The site on this DUF1797 family protein from Bacillaceae is largely polar. Acidic side chains and a few lysines surround a small nonpolar patch on its strands, so a binder must cover that patch while making up for the water it strips from charged groups.

Target sequence: MSKVYLEKMLKDLSFYSEVEITHTFSKNKRPLVTVDCYKNTYKLTFIANKNTEIYDNIEDAATAIHNVLNGTLEESTN

Starting antibody Fv: VH: EVQLVQSGAEVKKPGESLRISCKGSGYTFTESFISWVRQMPGKGLEWMGRIFPGLDAANYSPSFQGHVTLSADKSISTAYLQWSSLKASDTAIYYCARNHLELGSAMDSWGQGTLVTVSS VL: DIQMTQSPSSLSASVGDRVTITCRASQSIKNRLNWYQQKPGKAPKLLIYAASNLHSGVPSRFSGRLSGTDFTLTISSLQPEDFATYYCQQSYRSTWTFGQGTKVEIK

The predicted pose of the binder on its target:
């Protein structure tokens, strides 16, 4: 999943900034990161270790998601 | 008008716990970050971490990770900075500041500061 | 961890002088840099956000510039009320840092 596509998805989610929205990103049917969006703020929960990070902009949030999805390299396998 | 009002000065001993508070008004508390900033006597500003009450989530500076806890009570628009075990090196002024998302998360409103004195 | 190297650590200048304070980031932070003023015994005050945008109510003699990882705060004509310590602060990604500060003294 490209970073540009992730940015577009997060932009679409942030359009509904008046409500909390949750989305889970998966690779090979394995969930990797959950994103909670509220008021143009993005909370990432990394499923493997349950760590959280919070970002105040789309670009940084998308970069973090992209790195997790590609950081499971050899990415075409699971 | 945005206001951040902090709890009063504290005098503590090493090993004691402490929680100081920052009450926000004049804005929607759940829609902005609150940062905590330390200033040791005669020293510069140090960013400790931030909390976003709307998602109940915090980030910490690596220097403070595991030493302090950030929390918030949305029902009373109050953020907290907490130590489970104070050290003498925790003697400082502690500021809370509202981060304004539309200003690149700059700290555009600051509390008056809370002096914490930890003496052995 | 992003280090902000602020220089000089202190300076003395006369009223009317042009003053320039520099911060250098250890890596790209885009325009995610803010400038604050702190007077003795007071909380810091926001001057400039996003490298170059003047905060509401801040005099126009203050300005900010960005070139790569070098950021400057300029006071075009120093006034007596500008005696203070100035801090840069990067707001890039999730872990933020302040510069060490620059103390400006009026001769």
């Amino acid at each position: 999943m490209s970073k540009v596509y992730l940015e577009k998805m997060l932009k679409d989610l942030s359009f509904y900034s008046e409500v909390e929205i949750t989305h889970t990103f998966s690779k090979n049917k394995r969930p990797l990161v959950t994103v909670d969006c509220y008021k143009n703020t993005y909370k990432l929960t990394f499923i493997a270790n349950k760590n959280t990070e919070i970002y105040d902009n789309i670009e940084d949030a998308a970069t973090a998601i992209h790195n997790v999805l590609n950081g499971t390299l050899e990415e075409s396998t699971n | 008008e945005v206001q951040l009002v902090q709890s009063g000065a504290e005098v503590k001993k090493p090993g004691e716990s402490l929680r100081i508070s920052c009450k926000g008004s004049g804005y929607t508390f759940t829609e902005s970050f609150i940062s905590w900033v330390r200033q040791m006597p005669g020293k510069g500003l140090e960013w400790m971490g931030r909390i976003f009450p709307g998602l109940d989530a915090a980030n910490y500076s690596p220097s403070f990770q595991g030493h302090v806890t950030l929390s918030a009570d949305k029902s009373i628009s109050t953020a907290y900075l907490q130590w489970s075990s104070l050290k003498a090196s925790d003697t400082a002024i502690y500021y809370c500041a509202r981060n304004h998302l539309e200003l690149g998360s700059a700290m555009d409103s600051w509390g008056q500061g809370t002096l914490v004195t930890v003496s052995s | 961890d992003i280090q902000m190297t602020q220089s000089p650590s202190s300076l003395s200048a006369s009223v009317g002088d042009r003053v320039t304070i520099t911060c250098r980031a250890s890596q790209s932070i885009k325009n995610r840099l803010n400038w604050y003023q702190q007077k003795p015994g007071k909380a810091p005050k926001l001057l400039i956000y996003a490298a170059s945008n003047l905060h509401s109510g801040v005099p126009s003699r203050f300005s900010g510039r960005l070139s790569g990882t070098d950021f400057t705060l300029t006071i075009s004509s120093l006034q007596p009320e500008d005696f203070a310590t100035y801090y840069c602060q990067q707001s890039y990604r999730s872990t933020w840092t302040f510069g060490q500060g620059t103390k400006v003294e009026i001769k």

Residues are numbered sequentially along each chain, not by an antibody scheme. All structures and outcomes here come from computation, not experiment.

## Round 1

Heavy-chain Arg50Gln + Asp56Asn with light-chain Arg93Ser is predicted to be severely damaging. In the starting baseline, Arg50 hydrogen-bonds to the target's Ile54 backbone and Arg93 pairs with target Asp60, while heavy-chain Asp56 only grazes the surface. The variant has no reliable pose, plausibly because both arginines are gone.

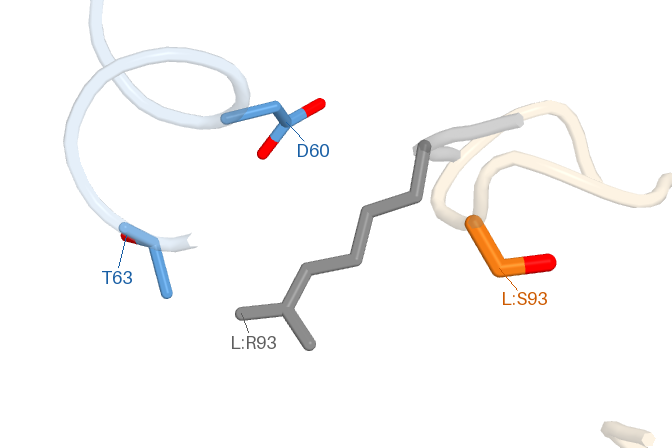
Light-chain Arg93Ser near target Asp60 and Thr63, with the old side chain gray, the new one orange and target residues blue. Each close-up shows one of several predicted models, with close polar atoms joined by dashes; a bond that most other predictions lack is treated as absent in the text.

## Round 2

With heavy-chain Leu101Arg and light-chain Arg32Gln + Thr95Ile, predicted affinity rises. Leu101 merely rested on target Asp56; arginine, with several hydrogen-bond donors, reaches the target's Thr41 and the backbone of Lys39, Asn40 and Asp56. Light-chain position 32 loses its salt bridge to Asp56, but heavy-chain Arg50 gains one. Ile95 makes no lasting contact. All three edits enter the baseline.

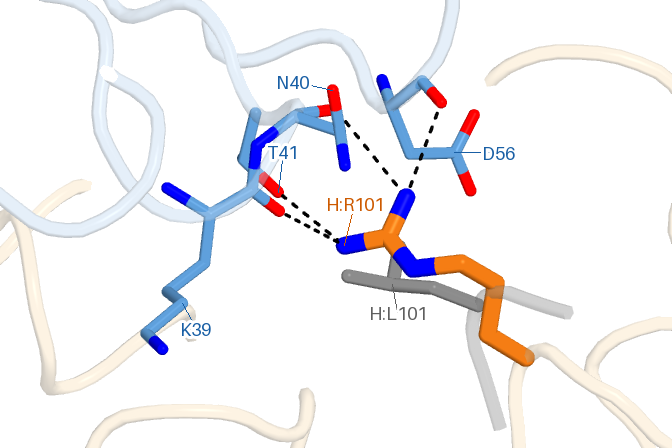
Heavy-chain Leu101Arg with target Lys39, Asn40, Thr41 and Asp56.

## Round 3

Predicted affinity falls sharply with heavy-chain Arg50Ile + Phe52Val, and the pose becomes uncertain. Isoleucine cannot pair with target Asp56, and valine is probably too small to replace a ring lying on target Tyr38, Thr41 and Ile54.

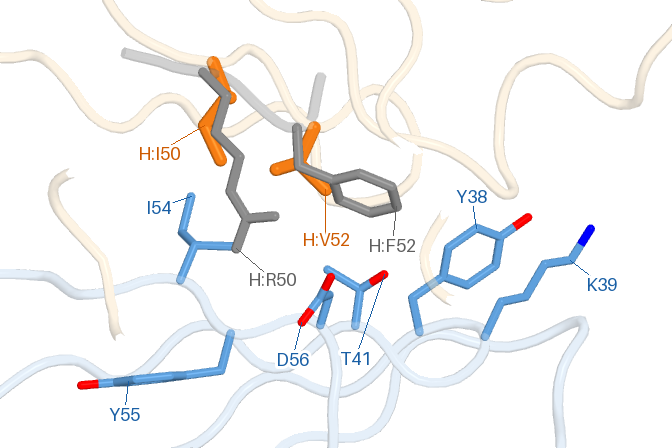
Heavy-chain Arg50Ile + Phe52Val with target Tyr38, Thr41, Ile54 and Asp56.

## Round 4

Heavy-chain Phe52Tyr + Arg101Leu with light-chain Ser94Gln is predicted to be very damaging. Tyr52 and Gln94 add hydrogen bonds to the target backbone at Tyr38 and Ile54, respectively. However, Arg101's network disappears, as does heavy-chain Arg50's salt bridge, and these losses probably dominate.

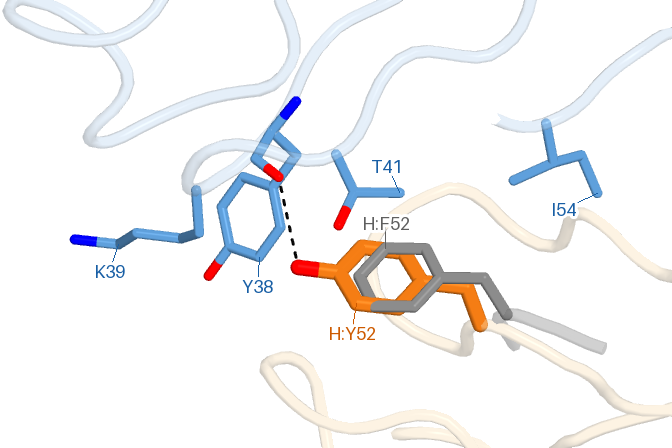
Heavy-chain Phe52Tyr with target Tyr38, Thr41 and Ile54.

## Round 5

Heavy-chain Phe33Leu + Asn99Asp + Arg101Leu brings a steep fall in predicted affinity, with no dependable pose. Phe33's ring covered target Thr41, Ile54 and Asp56, while Asn99 had no stable contact. Removing both the ring and Arg101 may leave Asp56 poorly accommodated.

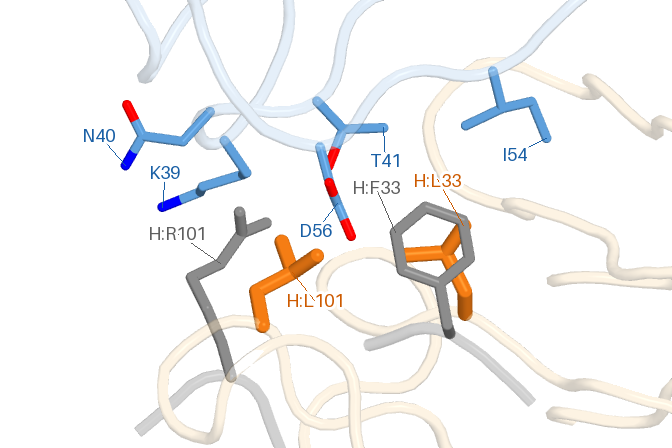
Heavy-chain Phe33Leu + Arg101Leu with target Thr41, Ile54 and Asp56.

## Round 6

Heavy-chain Ala58Thr with light-chain Arg93Lys + Ser94Thr is predicted to be strongly damaging. Lys93 keeps the salt bridge to target Asp60, Thr94 settles against target Tyr55, and position 58 stays marginal. Heavy-chain Leu55 slips off target Ile54, but the contacts hardly explain so large a drop.

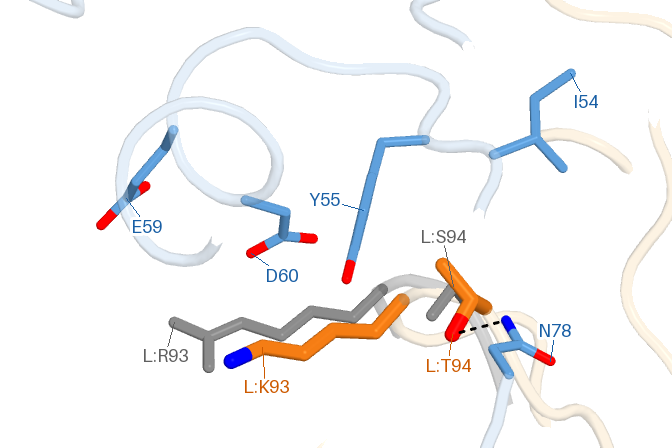
Light-chain Arg93Lys + Ser94Thr with target Tyr55 and Asp60.

## Round 7

Heavy-chain Ile51Glu with light-chain Ser94Arg is predicted to be advantageous. Ser94 scarcely reached the target, whereas the long, cationic arginine pairs with target Glu53 and lies against Tyr55. This is the likelier source of the gain, since position 51 has no lasting contact before or after. Both edits are kept.

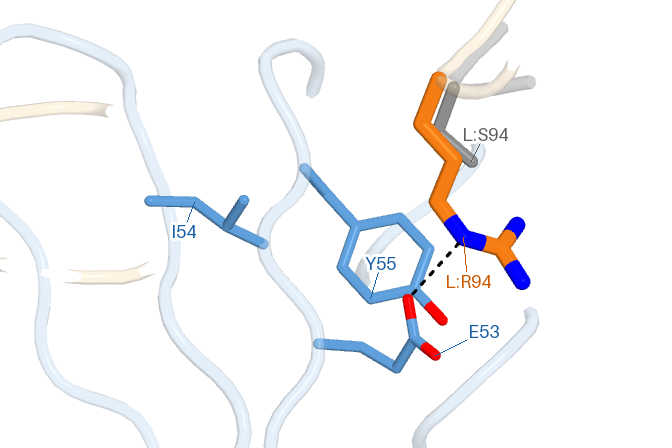
Light-chain Ser94Arg with target Glu53, Ile54 and Tyr55.

## Round 8

Predicted affinity falls with heavy-chain Phe52Tyr + Leu55Gln. Tyr52 hydrogen-bonds to the target's Thr41 and Tyr38 backbone, and Gln55 to its Glu20 and Asp36 backbone. Yet leucine nestled among target Glu20, Asp36, Tyr38, Thr41, Lys43 and Ile54, and glutamine covers fewer of them. The new bonds may not repay the lost packing.

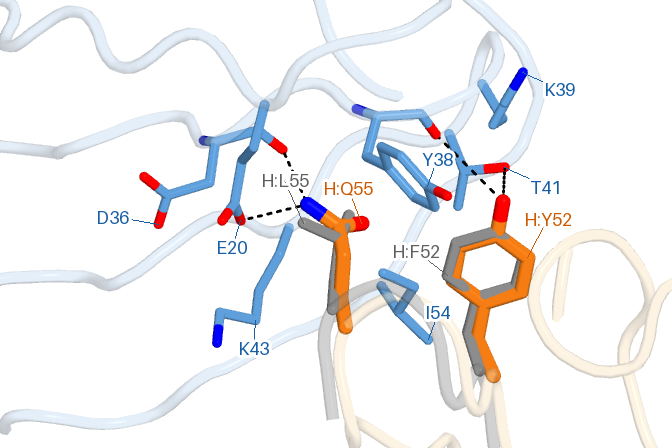
Heavy-chain Phe52Tyr + Leu55Gln with target Glu20, Asp36, Tyr38 and Thr41.

## Round 9

Heavy-chain Phe33Leu + Asn59Pro with light-chain Arg94Lys is predicted to be severely damaging, and no convincing pose emerges. Proline cannot reproduce Asn59's hydrogen bonds to the target's Glu53 and Ile54 backbone, and may distort the chain. Phe33's ring and Arg94's guanidinium also go, so the cause is unresolved.

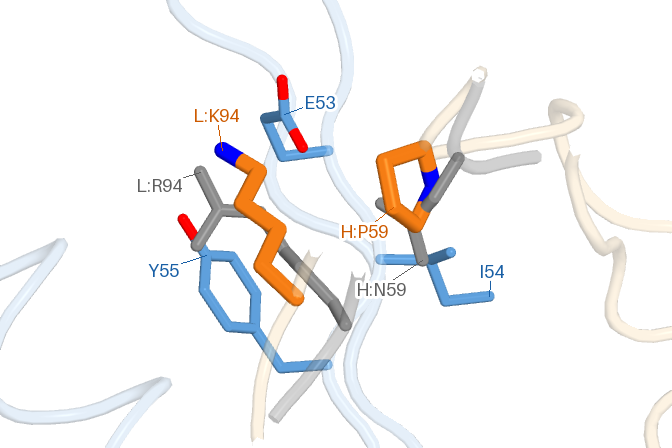
Heavy-chain Asn59Pro and light-chain Arg94Lys, overlaid on the earlier design's pose, near target Glu53, Ile54 and Tyr55.

## Round 10

With heavy-chain Arg50Leu + Phe52Tyr + Gly54Asp, predicted affinity falls steeply and the placement is unreliable. Leucine gives up the salt bridge to target Asp56. Gly54 sat near target Glu20 and Tyr38, where an aspartate could add repulsion.

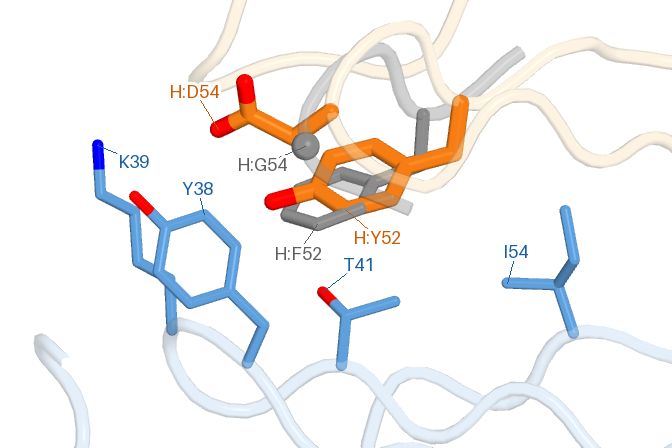
Heavy-chain Phe52Tyr + Gly54Asp with target Tyr38, Thr41 and Ile54.

## Round 11

Heavy-chain Glu31Asp + Arg50His with light-chain Arg94Tyr is predicted to be damaging. Asp31 preserves the pairing with target Lys39. His50 loses the salt bridge to target Asp56, and Tyr94 reduces the one with target Glu53 to a hydrogen bond. Gains elsewhere, including light-chain Lys30 pairing with target Glu59, apparently do not compensate.

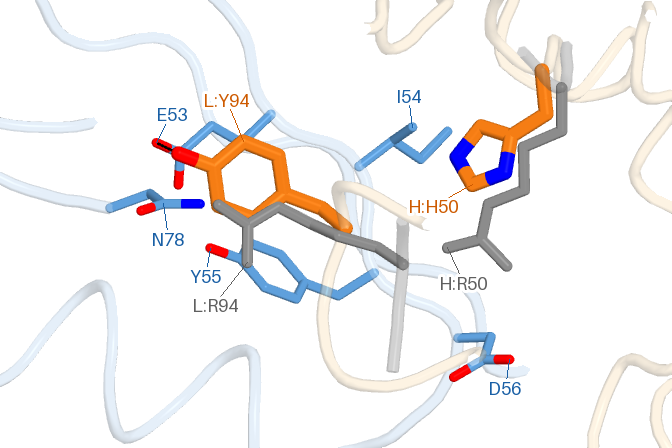
Heavy-chain Arg50His and light-chain Arg94Tyr with target Glu53, Ile54 and Asp56.

## Round 12

Heavy-chain Glu31Tyr + Phe33Tyr lowers predicted affinity. Tyr31 trades the salt bridge with target Lys39 for a hydrogen bond, and Tyr33 adds one to target Asp56. Meanwhile heavy-chain Phe52 and Leu55 both leave target Ile54, suggesting a looser fit over the nonpolar patch.

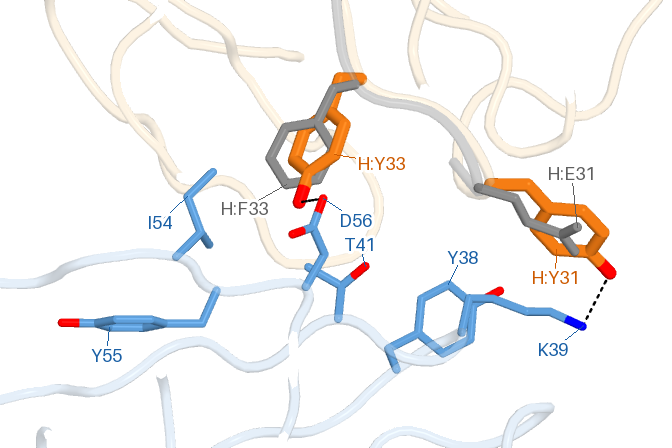
Heavy-chain Glu31Tyr + Phe33Tyr with target Lys39, Ile54 and Asp56.

## Round 13

Heavy-chain Glu31Trp + Asn59Met with light-chain Gln32Arg is predicted to be advantageous. Trp31 gives up the salt bridge to lie on target Tyr38 and Lys39, and Met59 exchanges hydrogen bonds for packing on target Glu53 and Ile54. The restored Arg32 only brushes the target. Heavy-chain Arg50 shifts from target Asp56 to Ile54. Added nonpolar contact may explain the gain, though no edit is isolated. All three carry forward.

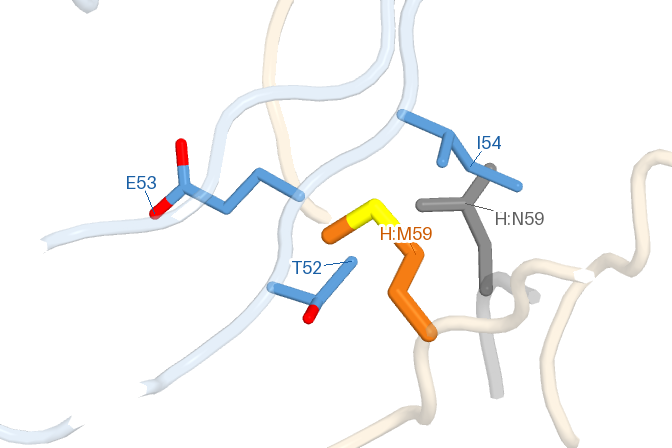
Heavy-chain Asn59Met with target Thr52, Glu53 and Ile54.

## Round 14

Predicted affinity drops heavily with heavy-chain Trp31Asp + Arg101Leu and light-chain Arg94Pro. Asp31 recovers the salt bridge to target Lys39, but Leu101 makes only glancing contact where arginine hydrogen-bonded. Pro94 rests on target Tyr55 and Asp60 and cannot pair with Glu53. The two lost arginines are the likely cause.

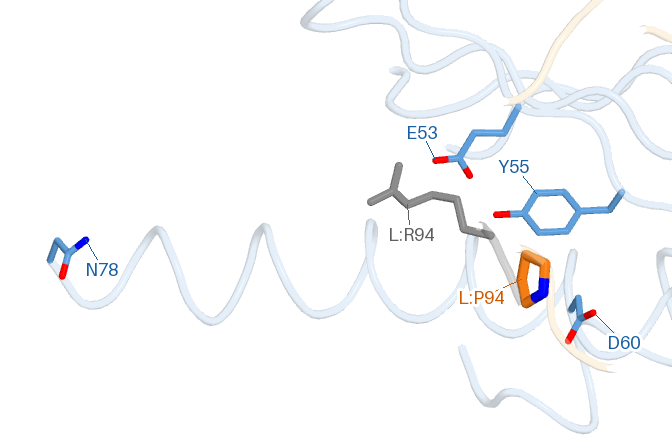
Light-chain Arg94Pro with target Glu53, Tyr55 and Asp60.

## Round 15

With heavy-chain Trp31Asp + Phe52Tyr, predicted affinity rises, and both edits join the baseline. Asp31 replaces tryptophan's packing with a salt bridge to target Lys39, which heavy-chain Thr30 now also engages. Tyr52 retains the contacts with target Tyr38 and Thr41, and heavy-chain Arg101 gains a bond to the target's Asn40 backbone. The earlier losses involving these two edits therefore probably reflect their companions.

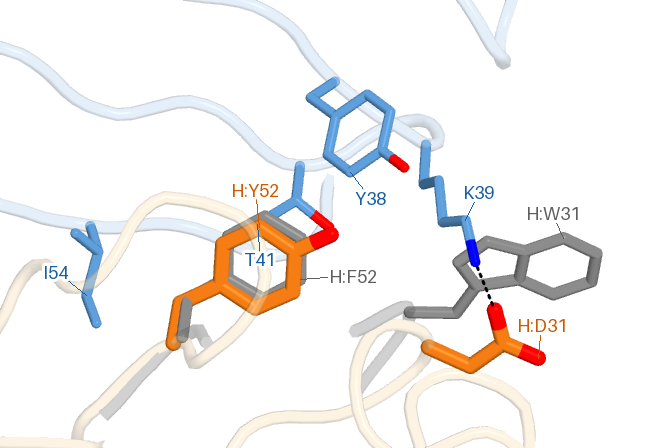
Heavy-chain Trp31Asp + Phe52Tyr with target Tyr38, Lys39 and Thr41.

## Round 16

Heavy-chain Leu55Thr + Arg101Trp is predicted to be highly damaging. The shorter threonine only skims target Glu20 and Lys43. Tryptophan lies against target Asn40 and Asp56 but makes none of arginine's hydrogen bonds, so bulk seems a poor substitute here.

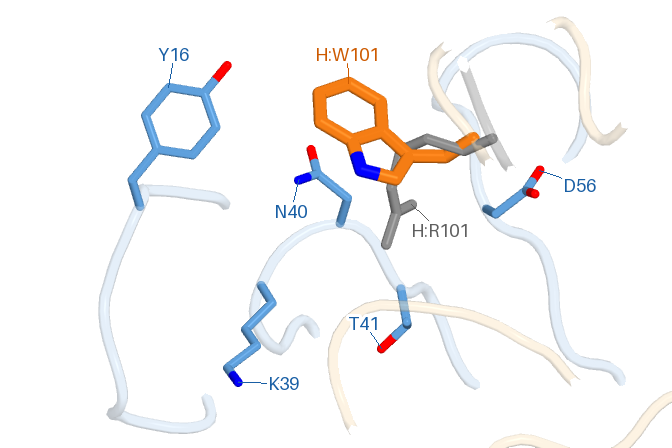
Heavy-chain Arg101Trp with target Lys39, Asn40, Thr41 and Asp56.

## Round 17

Heavy-chain Gly54Ser + Leu55Tyr + Arg101Tyr sends predicted affinity far down. Ser54 remains peripheral. Tyr55 hydrogen-bonds to target Glu20 but abandons Asp36 and Tyr38, while Tyr101 lies on target Asn40 and Asp56 without the arginine's network. Both rings appear ill matched to their sites.

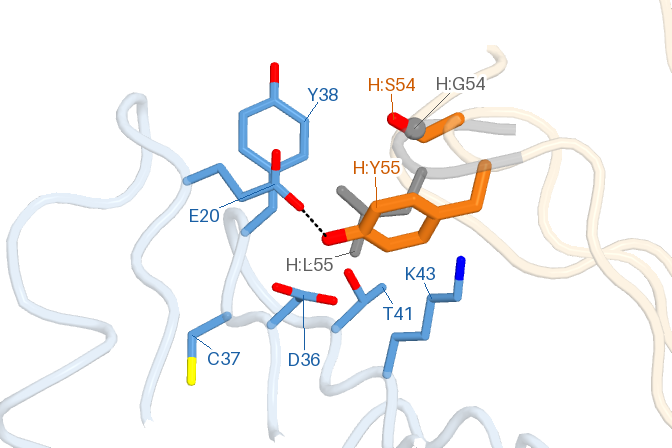
Heavy-chain Gly54Ser + Leu55Tyr with target Glu20, Asp36, Tyr38 and Lys43.

## What the target asks of a binder

The best design comes from round 15, with a confidently modelled interface and predicted affinity far above the start: VH: EVQLVQSGAEVKKPGESLRISCKGSGYTFTDSFISWVRQMPGKGLEWMGREYPGLDAAMYSPSFQGHVTLSADKSISTAYLQWSSLKASDTAIYYCARNHRELGSAMDSWGQGTLVTVSS VL: DIQMTQSPSSLSASVGDRVTITCRASQSIKNRLNWYQQKPGKAPKLLIYAASNLHSGVPSRFSGRLSGTDFTLTISSLQPEDFATYYCQQSYRRIWTFGQGTKVEIK

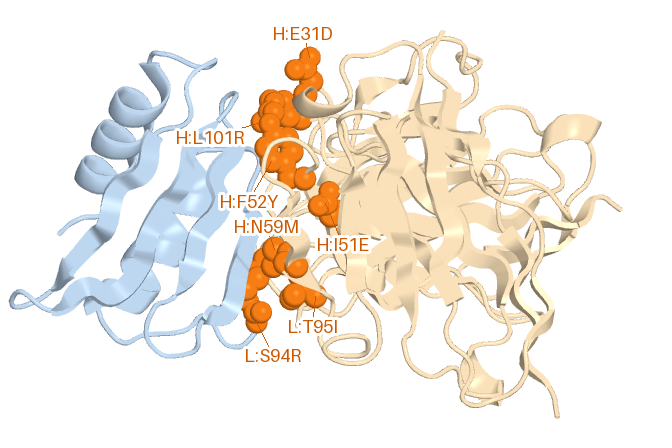
The whole final complex, with the target pale blue, the binder pale orange and side chains that differ from the start as orange spheres.

The predictions favor arginine at four positions. Heavy-chain Arg101 hydrogen-bonds to the target's Thr41 and surrounding loop backbone, and heavy-chain Arg50 to its Ile54 backbone. Light-chain Arg93 pairs with target Glu59 and Asp60, and light-chain Arg94 with Glu53. Target Lys39 suits a small acid, heavy-chain Asp31, helped by Thr30.

Around target Tyr38, Thr41, Lys43 and Ile54, the predictions favor close packing from the heavy chain: phenylalanine at 33, an aromatic ring at 52, leucine at 55 and methionine at 59.

They disfavor replacing any of the four arginines, even with lysine where tried, shrinking the rings, or making heavy-chain Leu55 polar or aromatic. Extra hydrogen bonds do not appear to make up for lost packing or charge pairs. Because every round combines edits, these preferences are inferred from recurring patterns.